Interviewer: What chemical problem does this site pose?

Designer: The target, a GST C-terminal domain-containing protein from Brassicaceae, presents a largely helical surface where hydrophobic side chains mix with charged ones. A binder has to cover the oily parts without crowding them or stranding a charge away from water. All structures and binding effects here are computed, not measured, and may be mistaken.

Interviewer: The target sequence is: MQWFPALRAAAITKSEDAKAKGMEEVEEGLLRLEEAFVALSKGKPFFGGEDIGLMDICFGSFLVLLKAREKLKGEKLLDESKTPSLCKWADEYLSDDTVKNVVPNVDKIAEFIGELEVKGQS

The starting binder, a 66-residue minibinder with two helices, is: SSEEEEEEIIKIVRKELKKMLKKEEKLAKKVIKKEAKPGNRKALLKIYKEVVLEFALPMFLVLVLN

The first trial edits the binder with I9→T, L21→I and V64→I. What happens?

Designer: The set is predicted to be harmless, with no real gain, so the starting design remains the current lead. In the first helix, binder position 9 gives up a faint touch on target L116, and position 21 leaves target S61. In the second, I64 meets target I113 as valine does. The lost contacts seem dispensable.

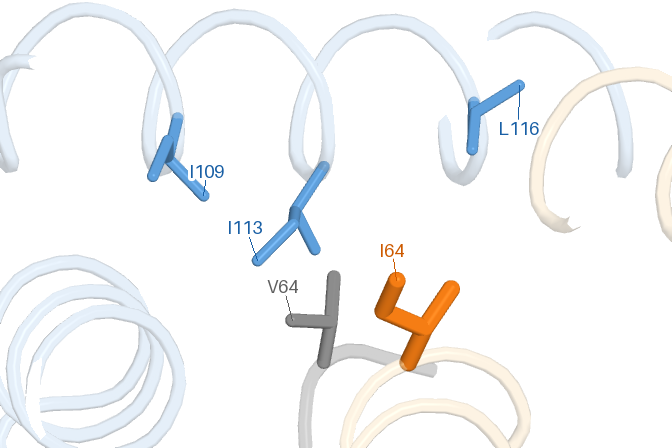
Binder edit V64→I near target I109, I113 and L116, with the old side chain gray, the new orange and target residues blue. Here and below, any dashes link polar atoms that lie close in one sampled model; the discussion ignores those that don't recur across predictions.

Interviewer: What about E24→R with Y48→W?

Designer: Computed binding goes down. In the current lead, binder E24 lies against target S61, V102 and V103, and binder Y48 covers target L54, I57 and C58. Both replacements are bulkier and might crowd those surfaces, but the variant has no reliable placement to inspect.

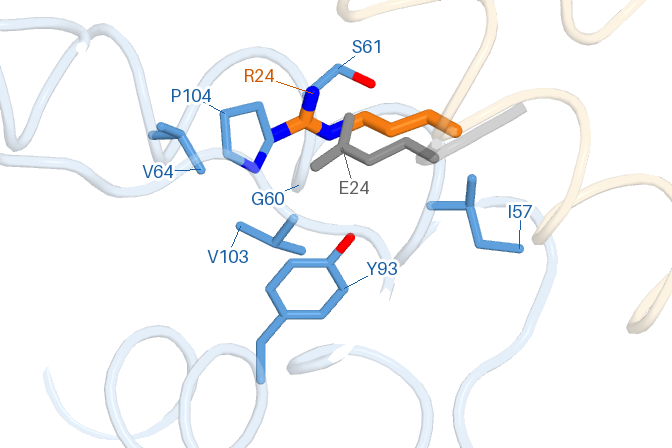
Binder edit E24→R near target S61, V64 and V103.

Interviewer: And E24→P, I47→K and V51→F?

Designer: These are expected to enhance affinity, and all enter the current lead. Binder V51 has no lasting contact, whereas phenylalanine reaches target M1, C58 and F59. Proline only grazes target I57, S61 and V102, but removes a charge from mostly nonpolar surroundings. Position 47 stays off the target. Better hydrophobic coverage is a plausible cause, though no edit is tested alone.

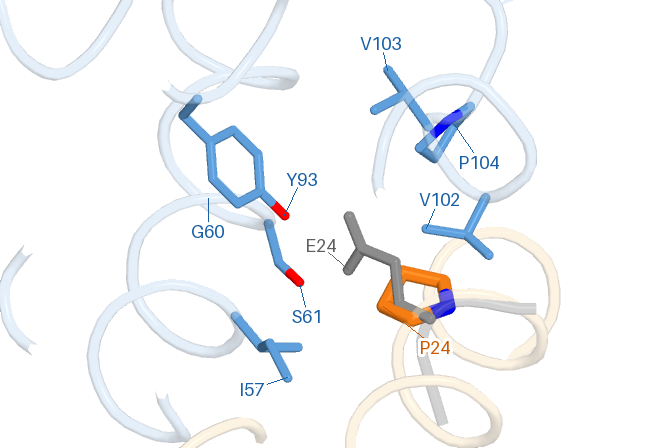
Binder edit E24→P near target I57, S61 and V102.

Interviewer: How do K23→M and L61→R fare?

Designer: The design is less likely to bind, by the model. Binder K23 rests on target V102, and binder L61 on target A11. Arginine would put a charge against that small nonpolar residue, but without a dependable bound structure, this is conjecture.

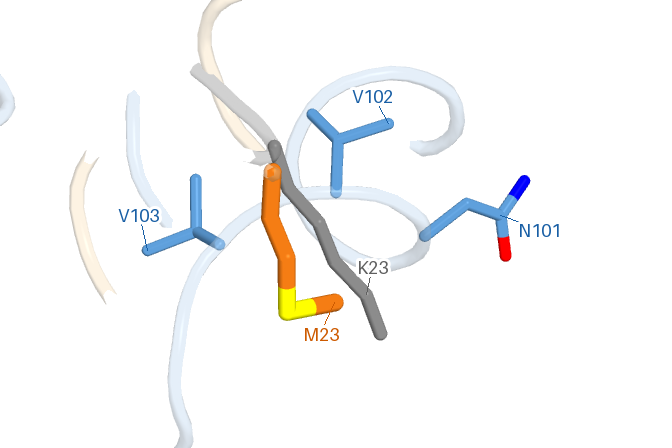
Binder edit K23→M near target N101, V102 and V103.

Interviewer: Suppose we take E6→R, M20→E and L63→I.

Designer: That combination is predicted to be harmful. Binder R6 gains a hold on target K14, a like charge. Binder M20 spans target L65, P104 and I109, while glutamate keeps only P104. Binder I63 retains the backbone hydrogen bond to target R69, but trades target M23, L65 and L66 for F62. Thinner nonpolar packing may explain the decline.

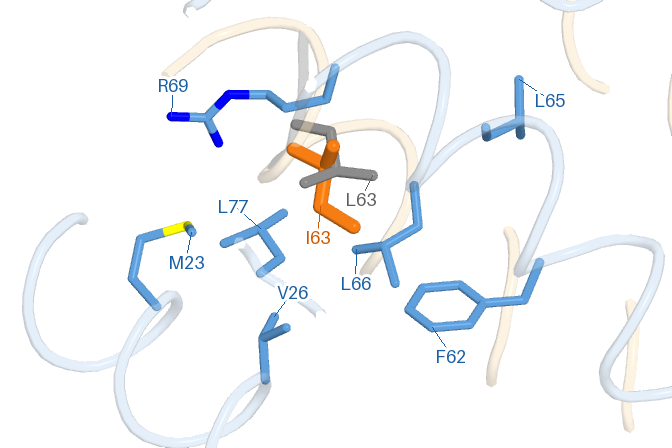
Binder edit L63→I near target M23, F62, L65 and R69.

Interviewer: What comes of A28→L and L63→V?

Designer: Computed binding goes down sharply, and the binder's position becomes uncertain. Binder A28 sits against target I57, where leucine may not fit. Valine may be too short to reach target M23, L65 and L66 as binder L63 does. Either could be responsible.

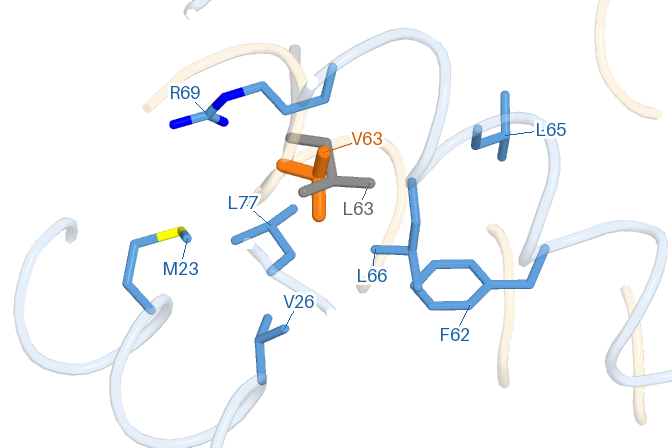
Binder edit L63→V near target M23, L65 and L66.

Interviewer: How about V31→Y with P58→I?

Designer: The pair is expected to reduce affinity. Binder Y31 keeps target G53 and I57 but swaps L54 for I52, while binder I58 meets target L7 and R8 just as proline does. Binder A28 and Y48 both lose target I57, so the larger ring may disturb its neighbours' fit.

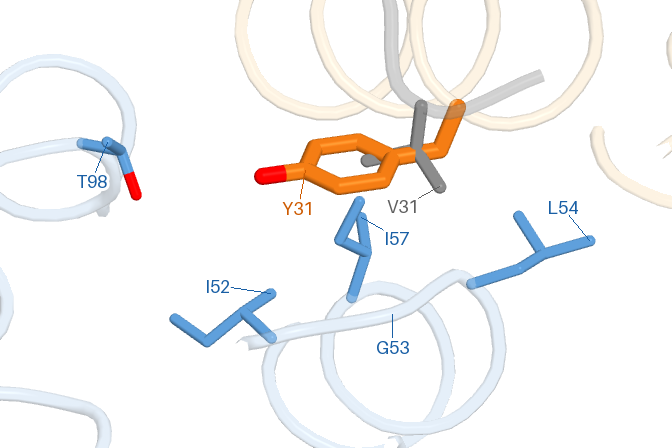
Binder edit V31→Y near target I52, G53, L54 and I57.

Interviewer: What do P24→I and V52→F do?

Designer: By the model, they make the design less likely to bind. Binder I24 settles on target S61, and position 52 moves from target C58 to S61 too. Binder V13, K23 and L44 lose their hydrophobic partners, suggesting that extra bulk here shifts the helices.

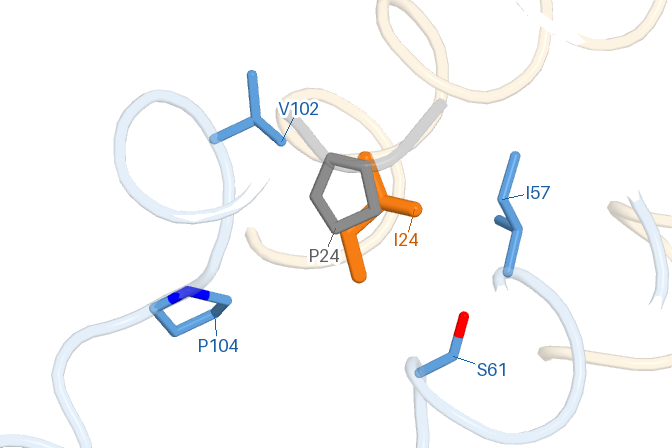
Binder edit P24→I near target I57, S61 and V102.

Interviewer: And K23→R together with Y48→I?

Designer: They are predicted to be very harmful, leaving no trustworthy complex. Arginine preserves the charge of binder K23 beside target V102, whereas isoleucine removes the broad ring that binder Y48 lays over target L54, I57 and C58. I suspect the ring, but both positions change.

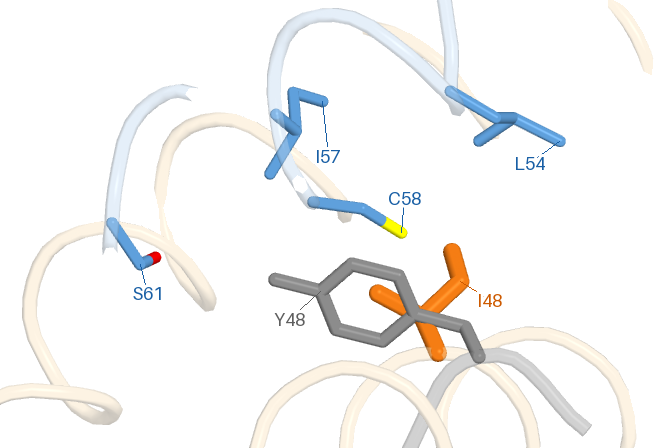
Binder edit Y48→I near target L54, I57 and C58.

Interviewer: What is the result of E6→Y, P24→Y and N66→D?

Designer: Computed binding goes down. Binder E6 and P24 touch the target only lightly, while the terminal N66 hydrogen-bonds to the backbone of target K19. Aspartate lacks the amide that can donate such a bond, and tyrosine could crowd position 24. The modelled arrangement is too uncertain to confirm either idea.

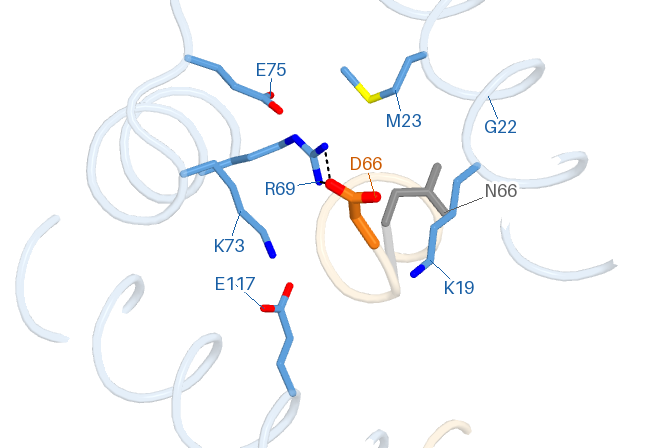
Binder edit N66→D near target K19, M23 and R69.

Interviewer: Where do V52→T and A56→L take us?

Designer: They are expected to enhance affinity greatly, and both join the current lead. Threonine, shaped much like valine, stays on target C58. One helical turn along, binder A56 touches target F62, and leucine extends that contact to S61. Binder P24, L27 and V62 also gain target P104, V99 and M23 respectively, though some other contacts fade. Leucine may fill spare room, but threonine could contribute too.

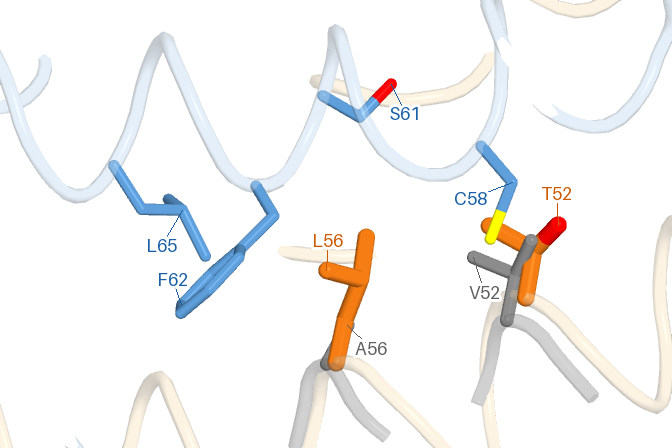
Binder edits A56→L and V52→T near target C58, S61 and F62.

Interviewer: What about E5→L and I12→M, early in the first helix?

Designer: Computed binding goes up, so these are carried forward as well. Binder E5 merely brushes target K14, while leucine lies against target K119, whose long hydrocarbon stem suits a nonpolar partner. Binder M12 keeps target L116 but releases F112. Binder E8 gains a salt bridge to target K119, so together the edits may secure this end of the helix.

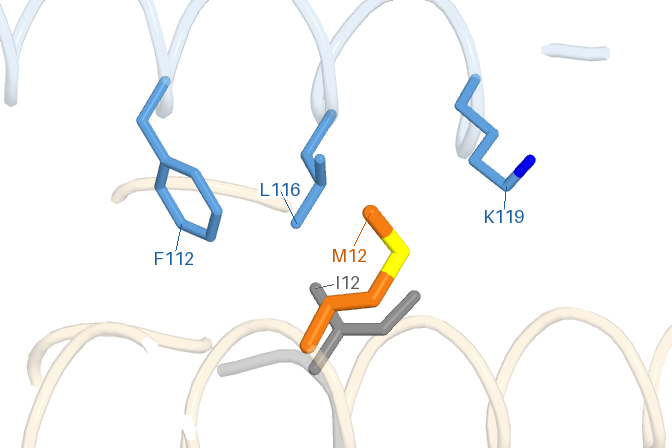
Binder edit I12→M near target F112, L116 and K119.

Interviewer: How does the design respond to S2→D and L57→V?

Designer: It is less likely to bind, by the model. Neither binder position holds the target before or after, so direct contacts don't explain this. Binder F51 loses target M55 and F59, perhaps indirectly, since valine favors helices less than leucine does.

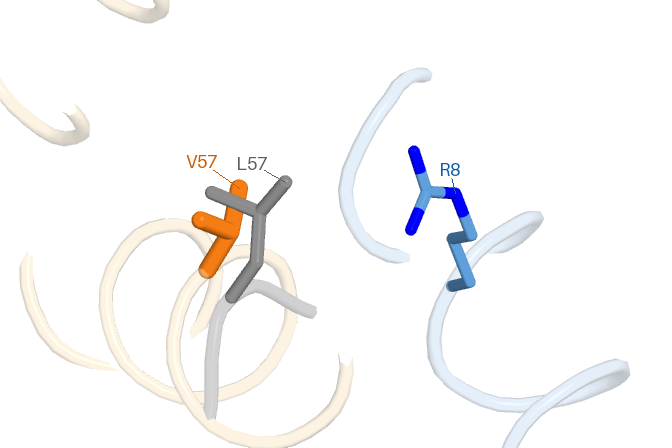
Binder edit L57→V with target R8.

Interviewer: And A36→V with P58→D?

Designer: These are expected to reduce affinity. Position 36, in the binder's loop, stays clear of the target. Binder P58 skims target L7, whereas aspartate forms a salt bridge with target R8, as binder E54 now does. But binder L27 loses target V99, and binder F51 loses target M55 and F59. Charge pairs apparently fail to repay the lost packing.

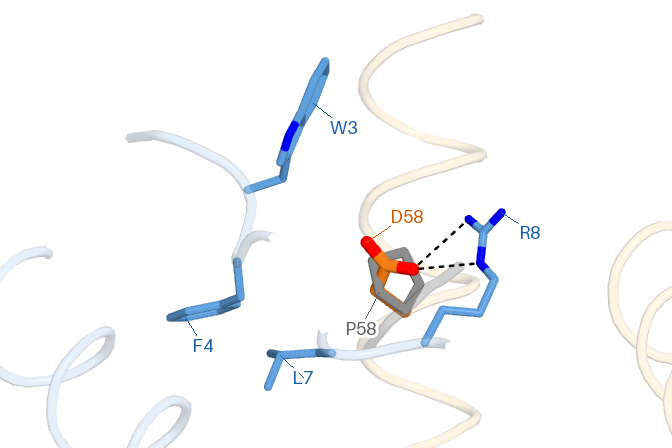
Binder edit P58→D near target L7 and R8.

Interviewer: What happens with E16→H, A28→Q and Y48→F?

Designer: Computed binding goes down steeply, although the local contacts show little reason. Binder H16 still meets target F112, binder Q28 presses more closely on target I57 than alanine does, and binder F48 keeps tyrosine's partners. Binder L27, L44 and F51 each lose packing, which may reflect crowding at 28 or the missing hydroxyl at 48.

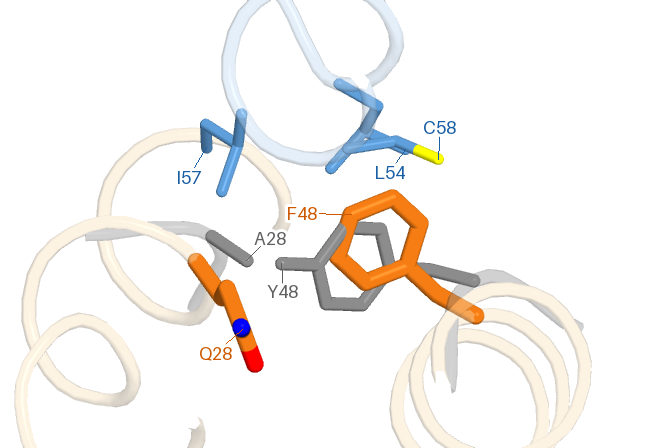
Binder edits Y48→F and A28→Q near target L54, I57 and C58.

Interviewer: Consider E8→S, E16→Q and L63→W.

Designer: The design is much less likely to bind, by the model. Serine forfeits binder E8's salt bridge to target K119, while binder Q16 stays on target F112. Tryptophan adds target V26, F62, L66 and L77 but leaves M23, and binder V13, L27 and V62 lose contacts. A large ring may touch more locally while displacing the rest, though the lost charges could matter as well.

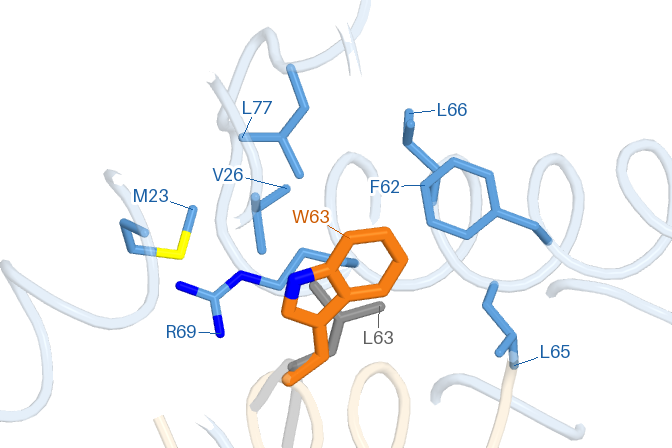
Binder edit L63→W near target V26, F62, L66 and L77.

Interviewer: How do L5→Y and E16→I turn out?

Designer: They are predicted to be harmful. Binder position 5 moves from target K119 to G120, and position 16 leaves target F112, only grazing L116. Binder E8's salt bridge disappears, as does binder V13's contact with target F112, suggesting a loosened first helix.

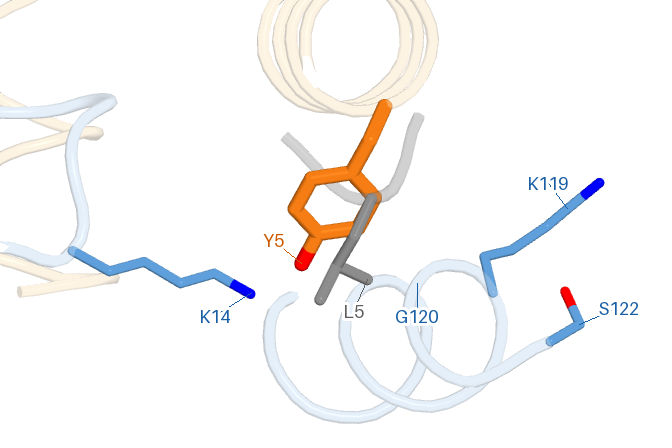
Binder edit L5→Y near target K119 and G120.

Interviewer: Which design is best overall?

Designer: The one carrying E5→L, I12→M, E24→P, I47→K, V51→F, V52→T and A56→L. Its modelled interface is confident, and its computed binding is far above that of the start.

Its sequence is: SSEELEEEIIKMVRKELKKMLKKPEKLAKKVIKKEAKPGNRKALLKKYKEFTLEFLLPMFLVLVLN

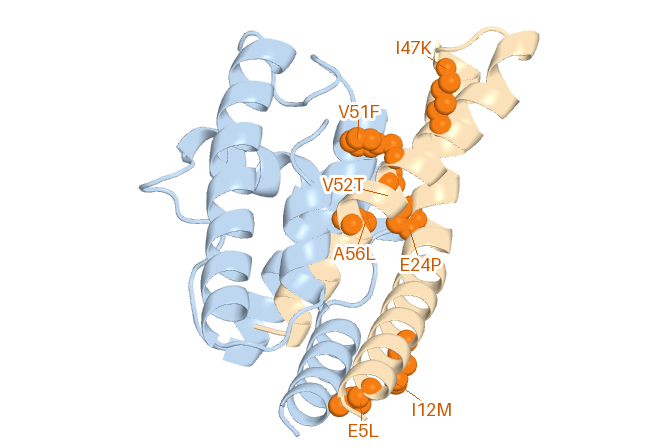
The final complex, with the target pale blue, the binder pale orange and side chains that differ from the start as orange spheres.

Interviewer: So what does this target want from a binder?

Designer: The predictions favor continuous, well-fitted hydrophobic coverage. On the binder's second helix, that means tyrosine at 48 over target L54, I57 and C58, phenylalanine at 51 on target M55 and F59, and compact threonine at 52 beside leucine at 56. Binder F55 and M59 also cover target F62, and binder F60 reaches target I109, F112 and I113. Leucine suits 63, with its backbone bonded to target R69.

On the first helix, they favor leucine at 5 and glutamate at 8 against target K119, methionine at 12 and 20, and glutamate at 16 beside target F112. Binder L27 and V31 continue the nonpolar strip.

They disfavor extra bulk at binder positions 24, 28 and 31, aromatic rings at 52 and 63, a charge at 20, replacing Y48, and salt bridges gained at the expense of packing. Since the edits come in groups, each single preference remains an inference.